Scientist: Which surface of the target, a bacterial DUF35 domain-containing protein, does this binder cover?

Colleague: An exposed strand edge, the sheet face beside it and the surrounding loops. The structures and outcomes here are all computed rather than measured, with each change's effect inferred from a predicted complex.

Scientist: The target sequence is: MGFEKFGRRSFMAATKVAPFVDFLAEGKIKGTVCKECGAKSFPPRADCVACFSKDVDWFDMPTQGTLVTFSTLQYAPFGFEADTPYTLGLVDFGQDGLKLFARFAADVNVDGLKVGMPVSVRTLEYDDGQLSYEIVAA

The starting binder is: GYYMKTIKTDDGIIVSLYDEDGDILLALNFADPKYSKKEAKRLLKEMIKVHEEFFGPNGTIVTVTKKNKKGEEVTRTYDLLAELED

Predicted complex (target, then binder):
Amino acid sequence: MGFEKFGRRSFMAATKVAPFVDFLAEGKIKGTVCKECGAKSFPPRADCVACFSKDVDWFDMPTQGTLVTFSTLQYAPFGFEADTPYTLGLVDFGQDGLKLFARFAADVNVDGLKVGMPVSVRTLEYDDGQLSYEIVAA
Amino acid sequence: GYYMKTIKTDDGIIVSLYDEDGDILLALNFADPKYSKKEAKRLLKEMIKVHEEFFGPNGTIVTVTKKNKKGEEVTRTYDLLAELED
């Protein structure tokens, strides 16, 4: 029951993947790996997308990758207007097909972002104790 | 309605989502020729979906403040997922 602590809402309330938020509180970003076929997933999933096994385990995501693409948004969902502008990026970790979408940290200078640049990811705790993850400069 | 365009570039592909006025709501530049139009569109959809992960329920329903023809600020609501029905 840790998923109420993730972002502004959990991953579709999938109860089997609720430990993801406990790992965020420990400073860890984890995906899931299928124990039957070895397929890795991020975001974490309760079942394997390749073979549909429900026998999945946790693994540590890589923290360093390359910026595949990004977009800076001047709009936000209702109630989050103060978060604008924010930048979303896609990170490719160069292994297992693993990619991650996340917001850039607020202190990153977005004018210097370039597709293909090295980036890293880290856990994030908001002022209200909510947990997430974010992209920072490498 | 809203529409999506892909534009081939020297280095890869740009996928963009436009509103009815021709303003860009979202754009992704993939500077890698391995990205197809289909994959770029899929990844734009995934970026839209991530709003629910970070903002929660209705996270894909956004408010945009823009100026109308008279120079007045107006706020419009968009359902970003509805733009992907085609």
């Amino acid at each position: 029951m840790g998923f109420e602590k993730f972002g502004r809402r959990s991953f579709m309330a999938a109860t089997k993947v609720a430990p993801f938020v406990d790992f965020l509180a420990e400073g860890k970003i984890k995906g899931t790996v299928c124990k039957e076929c070895g397929a890795k997933s991020f975001p974490p999933r309760a079942d394997c997308v390749a073979c549909f096994s429900k026998d999945v385990d946790w693994f540590d995501m890589p923290t360093q990758g390359t910026l595949v693409t990004f977009s800076t948004l001047q709009y936000a969902p209702f109630g989050f207007e103060a978060d604008t502008p924010y930048t979303l990026g896609l990170v490719d970790f160069g292994q297992d097909g693993l990619k991650l979408f996340a917001r850039f940290a607020a202190d990153v200078n977005v004018d210097g972002l370039k597709v293909g640049m090295p980036v890293s990811v880290r856990t994030l705790e908001y002022d209200d104790g909510q947990l997430s993850y974010e992209i920072v400069a490498a | 309605g809203y529409y999506m365009k892909t534009i081939k570039t020297d280095d890869g592909i740009i996928v963009s989502l436009y509103d009815e006025d021709g303003d860009i709501l979202l754009a992704l530049n993939f500077a890698d020729p391995k990205y197809s139009k289909k994959e770029a569109k899929r990844l734009l959809k995934e970026m839209i979906k991530v709003h629910e992960e970070f903002f929660g329920p209705n996270g894909t329903i956004v408010t945009v403040t823009k100026k109308n023809k008279k120079g007045e600020e107006v706020t419009r609501t968009y359902d970003l997922l509805a733009e992907l029905e085609d």

How do they meet?

Colleague: The binder's third strand makes backbone hydrogen bonds to target T69, S71 and Y75. Its first helix lies across target L88, L90 and F101, and its fourth strand follows the target loop around A76. Each variant is built on and compared with the incumbent, the best design so far.

Scientist: Is predicted binding lower or higher after F30L?

Colleague: Lower, so the starting design stays. Binder F30, on the third strand, rests against target V68 and T69, whereas leucine reaches only T69. Binder Y35 also loses V68, and the backbone bond from binder L25 to target Y75 disappears. The broad ring probably helps seat this strand.

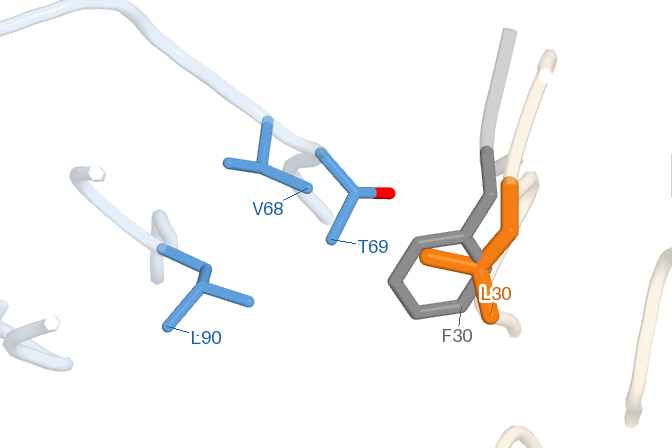
F30L beside target V68, T69 and L90, with the old side chain gray, the new one orange and target residues blue. Throughout, dashed lines are the polar contacts of just the one model drawn; a bond that most other predictions lack is treated as absent in the text.

Scientist: Is binding enhanced by E53Y in the model?

Colleague: Yes, enhanced, and this becomes the incumbent. In the binder's first helix, glutamate lies against target F6; tyrosine keeps that contact and adds P43. These nonpolar neighbors plausibly suit a ring better than a charged carboxylate.

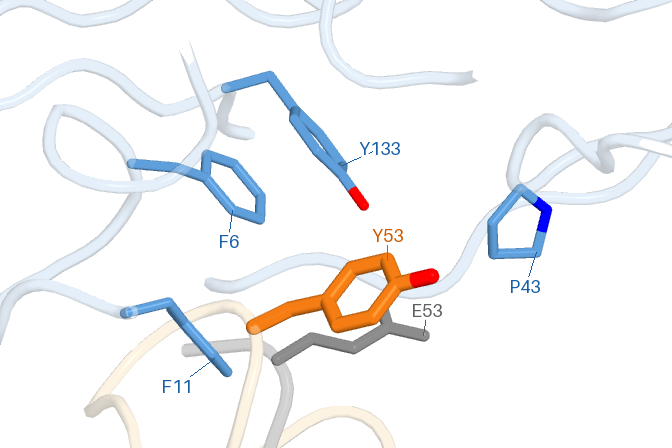
E53Y with target F6, F11, P43 and Y133.

Scientist: Do L26M and T63R together tighten or loosen the modelled complex?

Colleague: They tighten it, and both are carried forward. On the binder's third strand, methionine meets target L73 as leucine did. On the fourth, arginine keeps threonine's backbone bond to target A76, while its long side chain lies against F78 and forms a salt bridge with E81. Binder A31 and L80 also gain contacts with target V115 and Y75. The arginine is the more visible explanation, but neither change is isolated.

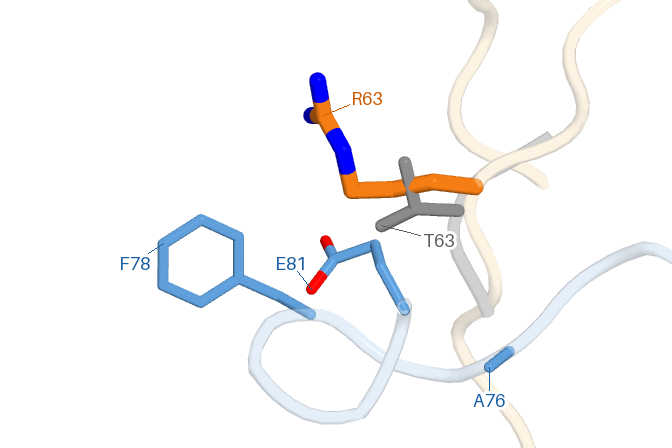
T63R with target A76, F78 and E81.

Scientist: Would you classify E52Q with Y53L as affinity-enhancing, affinity-reducing or neutral?

Colleague: Predicted neutral, so the incumbent stays. Binder position 52, also in the first helix, only grazes target F11 with either residue. Leucine at 53 keeps target F6 but lets go of P43, which suggests that nonpolar contact with F6 may be enough.

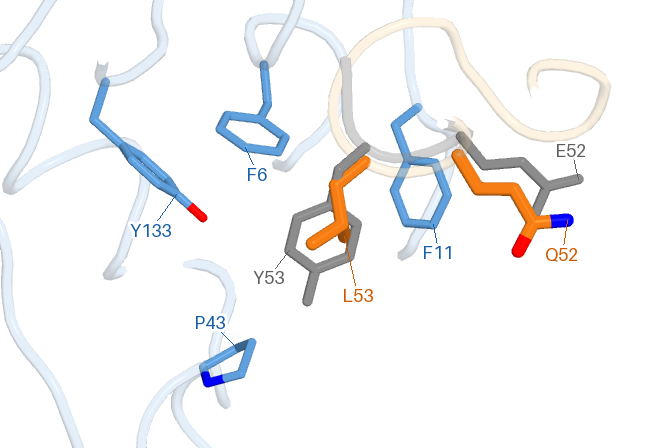
Y53L and E52Q with target F6, F11, P43 and Y133.

Scientist: Does predicted binding survive K34E and F55L intact?

Colleague: No, it weakens greatly, and the pair is dropped. In the incumbent, binder loop residue K34 forms a salt bridge with target D92, while F55, in the first helix, nestles among target P77, F80, D83, Y86 and R103. The variant cannot be placed reliably, so its contacts are unknown. Charge repulsion at 34, an underfilled pocket at 55, or both could be responsible.

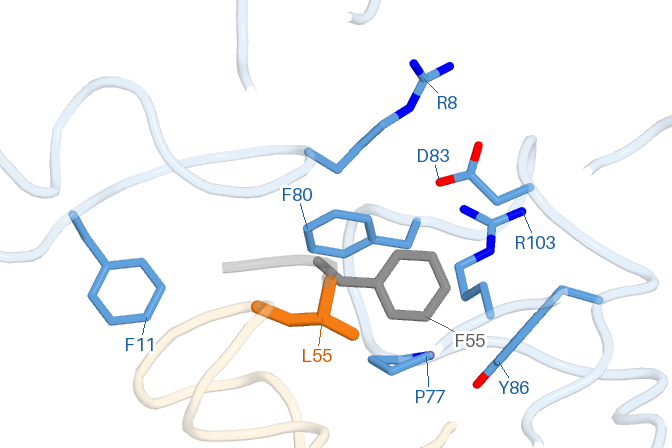
F55L with target R8, F11, P77, F80, D83, Y86 and R103.

Scientist: F55W: keep or toss, going by predicted binding?

Colleague: Either; it is about the same, and we stay with phenylalanine. Tryptophan retains target P77, F80, D83 and Y86, and trades R103 for A76. The pocket seems to accept a larger aromatic side chain without rewarding it.

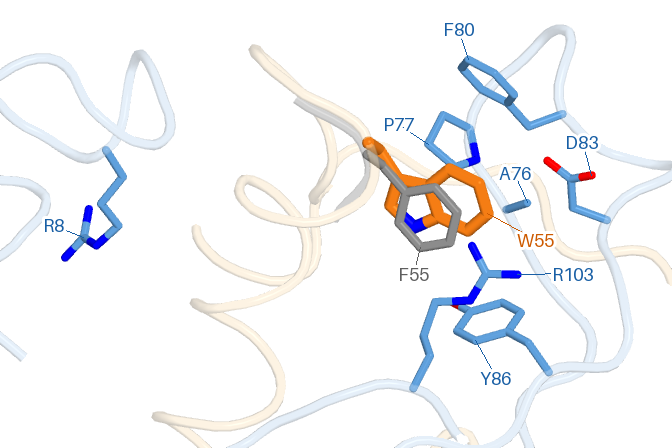
F55W with target R8, A76, P77, F80, D83, Y86 and R103.

Scientist: And is predicted binding lower or higher after F55V?

Colleague: Much lower, so it is discarded. Valine still touches target P77 and F80 but falls short of D83, Y86 and R103. New contacts elsewhere, including a backbone bond from binder I61 to target F78, do not compensate. Set beside tryptophan, this suggests that the pocket needs bulk, probably aromatic, as well as hydrophobicity.

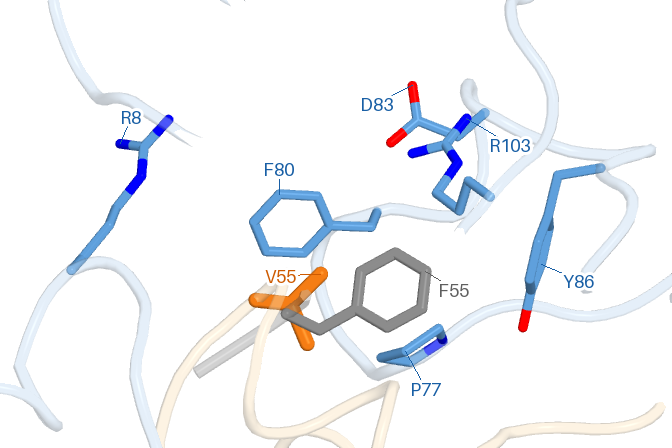
F55V with target R8, P77, F80, D83, Y86 and R103.

Scientist: Does V64T enhance binding in the prediction?

Colleague: No, it diminishes it, and valine stays. Both residues sit against target Y75 from the binder's fourth strand, so the contacts don't explain the difference. Threonine has nearly the same shape but replaces a methyl with a hydroxyl, which may be costly to shield from water against that ring.

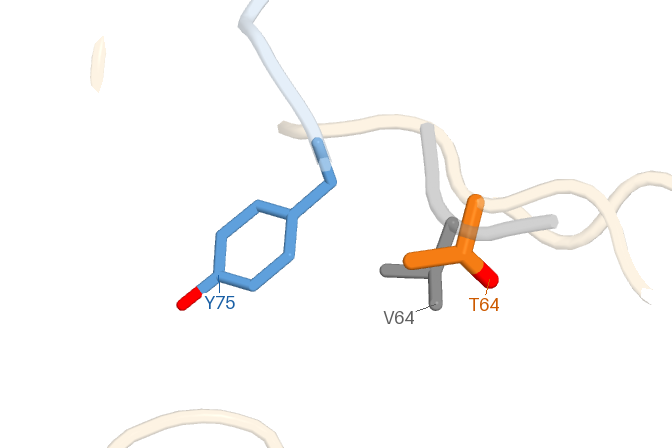
V64T beside target Y75.

Scientist: In the computed complex, do A27P and L28S tighten or loosen things?

Colleague: They loosen it considerably, and neither is kept. Both lie on the binder's third strand. Proline retains alanine's backbone bond to target S71, but serine only brushes T69, F70 and S71, where leucine sat firmly against T69. Binder L25 loses its bond to target Y75 too. Proline fits strands poorly and serine offers little nonpolar surface, so either could contribute.

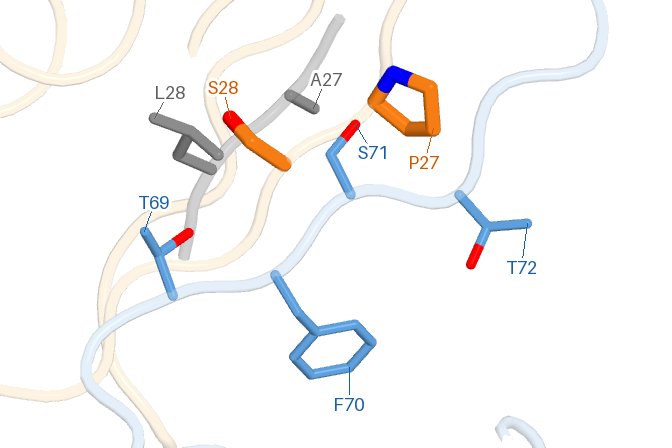
A27P and L28S with target T69, F70, S71 and T72.

Scientist: How would you classify E52R with F54Q?

Colleague: Affinity-reducing in the model, so the incumbent stands. Position 52 remains at the fringe of target F11. In the same binder helix, F54 makes a backbone bond to target R8 and lies against A102, R103 and Y133. Glutamine keeps R8 and R103 but loses A102 and Y133. Removing the ring is the likelier cause, though the changes come together.

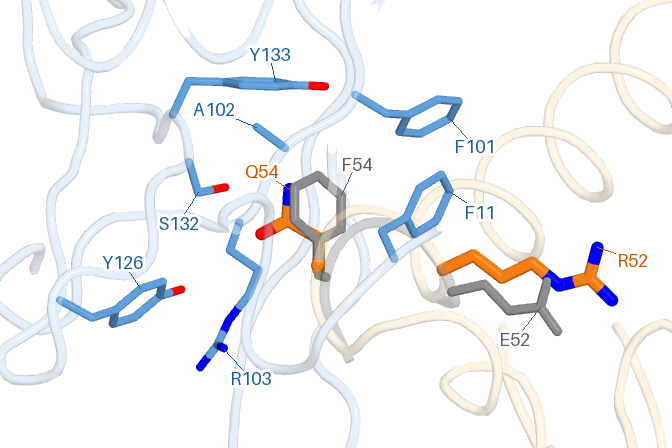
F54Q and E52R with target F11, F101, A102, R103, Y126, S132 and Y133.

Scientist: Does binding survive I61Y intact?

Colleague: No, it is predicted to weaken sharply, and isoleucine stays. From the binder's fourth strand, isoleucine only skims target P77 and F78; tyrosine skims those and A76. That explains little, but binder L25 and L80 both lose target Y75, and binder V62 loses P77. Perhaps the larger ring disturbs how the binder presents its strands.

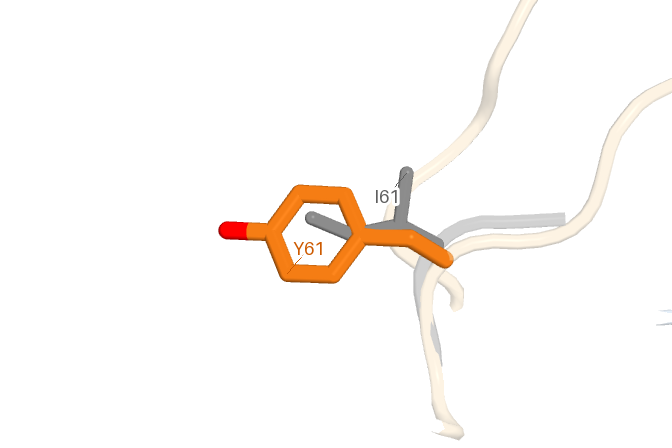
I61Y, with no target residue close enough to be drawn.

Scientist: M26L with F54N: keep or toss?

Colleague: Toss; predicted binding worsens greatly. Leucine, the starting residue at binder position 26, now makes only glancing contact with target L73. Asparagine at 54 keeps the backbone bond to target R8 and the contact with R103 but, like glutamine, gives up A102 and Y133. Binder F55 also loses R103. This again points toward a ring at 54, although the reversion may share the cost.

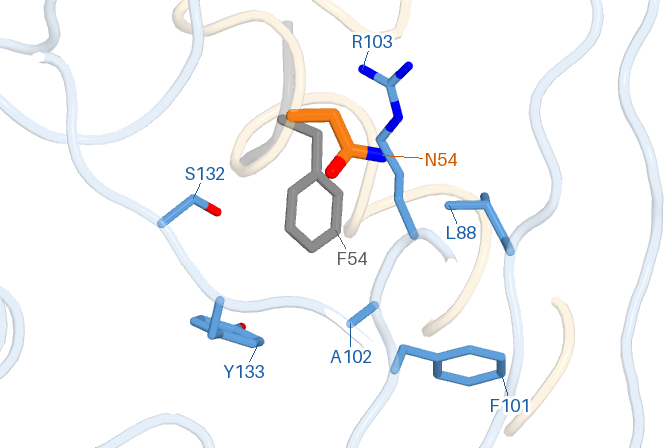
F54N with target L88, F101, A102, R103, S132 and Y133.

Scientist: Is modelled binding lower or higher after E52D and G59D?

Colleague: Far lower, and both are dropped. Binder position 52 still just grazes target F11. Binder G59, in a loop, hardly reaches target P77, whereas aspartate sits against it and forms a salt bridge with R9. Those gains don't explain the outcome. The loop may need glycine's backbone freedom, or aspartate at 52 may destabilize the helix.

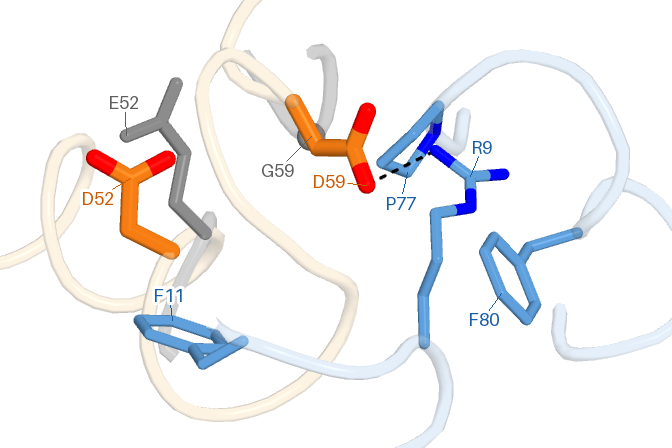
G59D and E52D with target R9, F11, P77 and F80.

Scientist: Is binding enhanced by F30V with F55L?

Colleague: No, it is predicted to be greatly diminished, so the incumbent holds. The binder gives up one ring against target V68 and T69 and another in the pocket by P77, F80 and Y86. No dependable arrangement emerges to show new contacts. Shrinking either residue alone has already been unfavorable, so both may contribute.

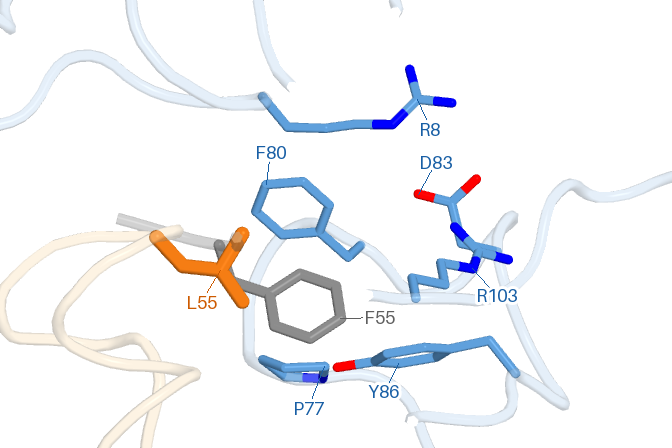
F55L with target R8, P77, F80, D83, Y86 and R103.

Scientist: Do L28Q and N29A tighten or loosen the predicted complex?

Colleague: They loosen it severely and are set aside. On the binder's third strand, L28 leans on target T69 and N29 bonds to it through the backbone. The variant's placement is too uncertain to read contacts from. Alanine could in principle keep a backbone bond, so suspicion falls on the polar glutamine, echoing serine at 28, but neither substitution appears alone.

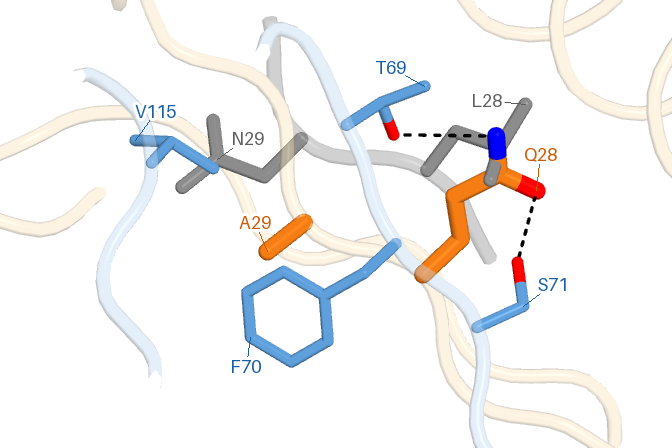
L28Q and N29A with target T69, F70, S71 and V115.

Scientist: Is E46K with E52L affinity-enhancing, affinity-reducing or neutral?

Colleague: Neutral by prediction, leaving the incumbent in place. At binder position 46, in the first helix, lysine lies against target F101 as glutamate did, suggesting that the carbon stretch matters more than the charge. Leucine at 52 remains marginal to target F11. Binder Y53 loses target P43 without evident cost.

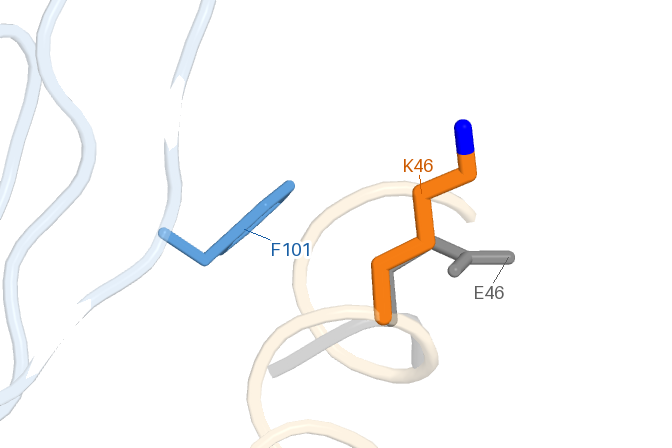
E46K beside target F101.

Scientist: Does computed binding survive Y53I intact?

Colleague: Yes, intact, with no clear gain, so tyrosine stays. Isoleucine keeps target F6 and loses P43, just as leucine did. Tyrosine's advantage over glutamate therefore probably comes from placing an uncharged, largely nonpolar side chain against F6.

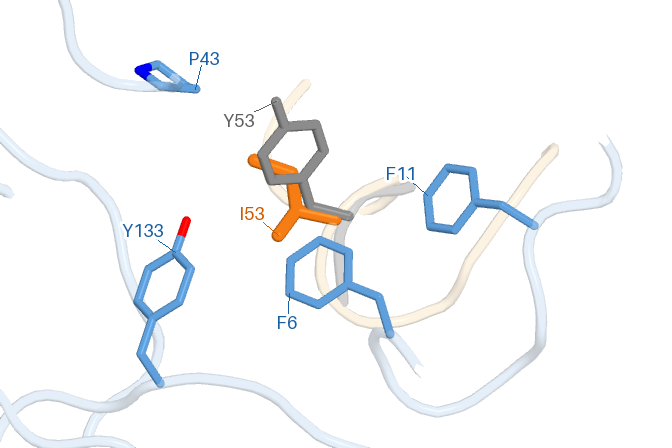
Y53I with target F6, F11, P43 and Y133.

Scientist: Which design comes out best overall?

Colleague: The one carrying L26M, E53Y and T63R. It is predicted to bind better than the start, with a confidently modelled interface. Its sequence is: GYYMKTIKTDDGIIVSLYDEDGDILMALNFADPKYSKKEAKRLLKEMIKVHEYFFGPNGTIVRVTKKNKKGEEVTRTYDLLAELED

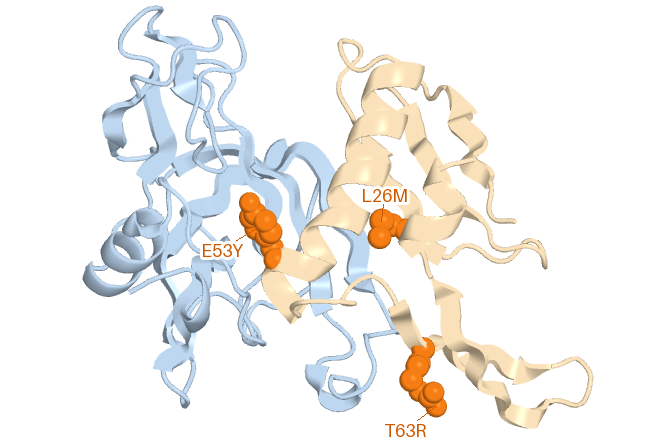
The whole final complex, with the target pale blue, the binder pale orange and side chains that differ from the start as orange spheres.

Scientist: So what does this target want from a binder?

Colleague: The predictions favor a strand paired along target T69 to Y75, with phenylalanine at binder position 30 and, less certainly, leucine at 28. From the helix, they favor a large aromatic at 55 for the pocket by target P77, F80 and Y86, probably a ring at 54 against A102 and Y133, and a hydrophobic residue at 53 against F6. Binder position 64 prefers valine to threonine beside target Y75. Methionine at 26 and arginine at 63, which reaches target E81, are favored as a pair, while 46 and 52 tolerate some variety.

The predictions argue against shrinking the rings at binder positions 30, 54 and 55, or putting tyrosine at 61. On evidence from paired changes only, they also discourage proline or polar replacements at 27 and 28, reversing the charge at 34, and aspartate at 52 or 59, even where it adds a salt bridge.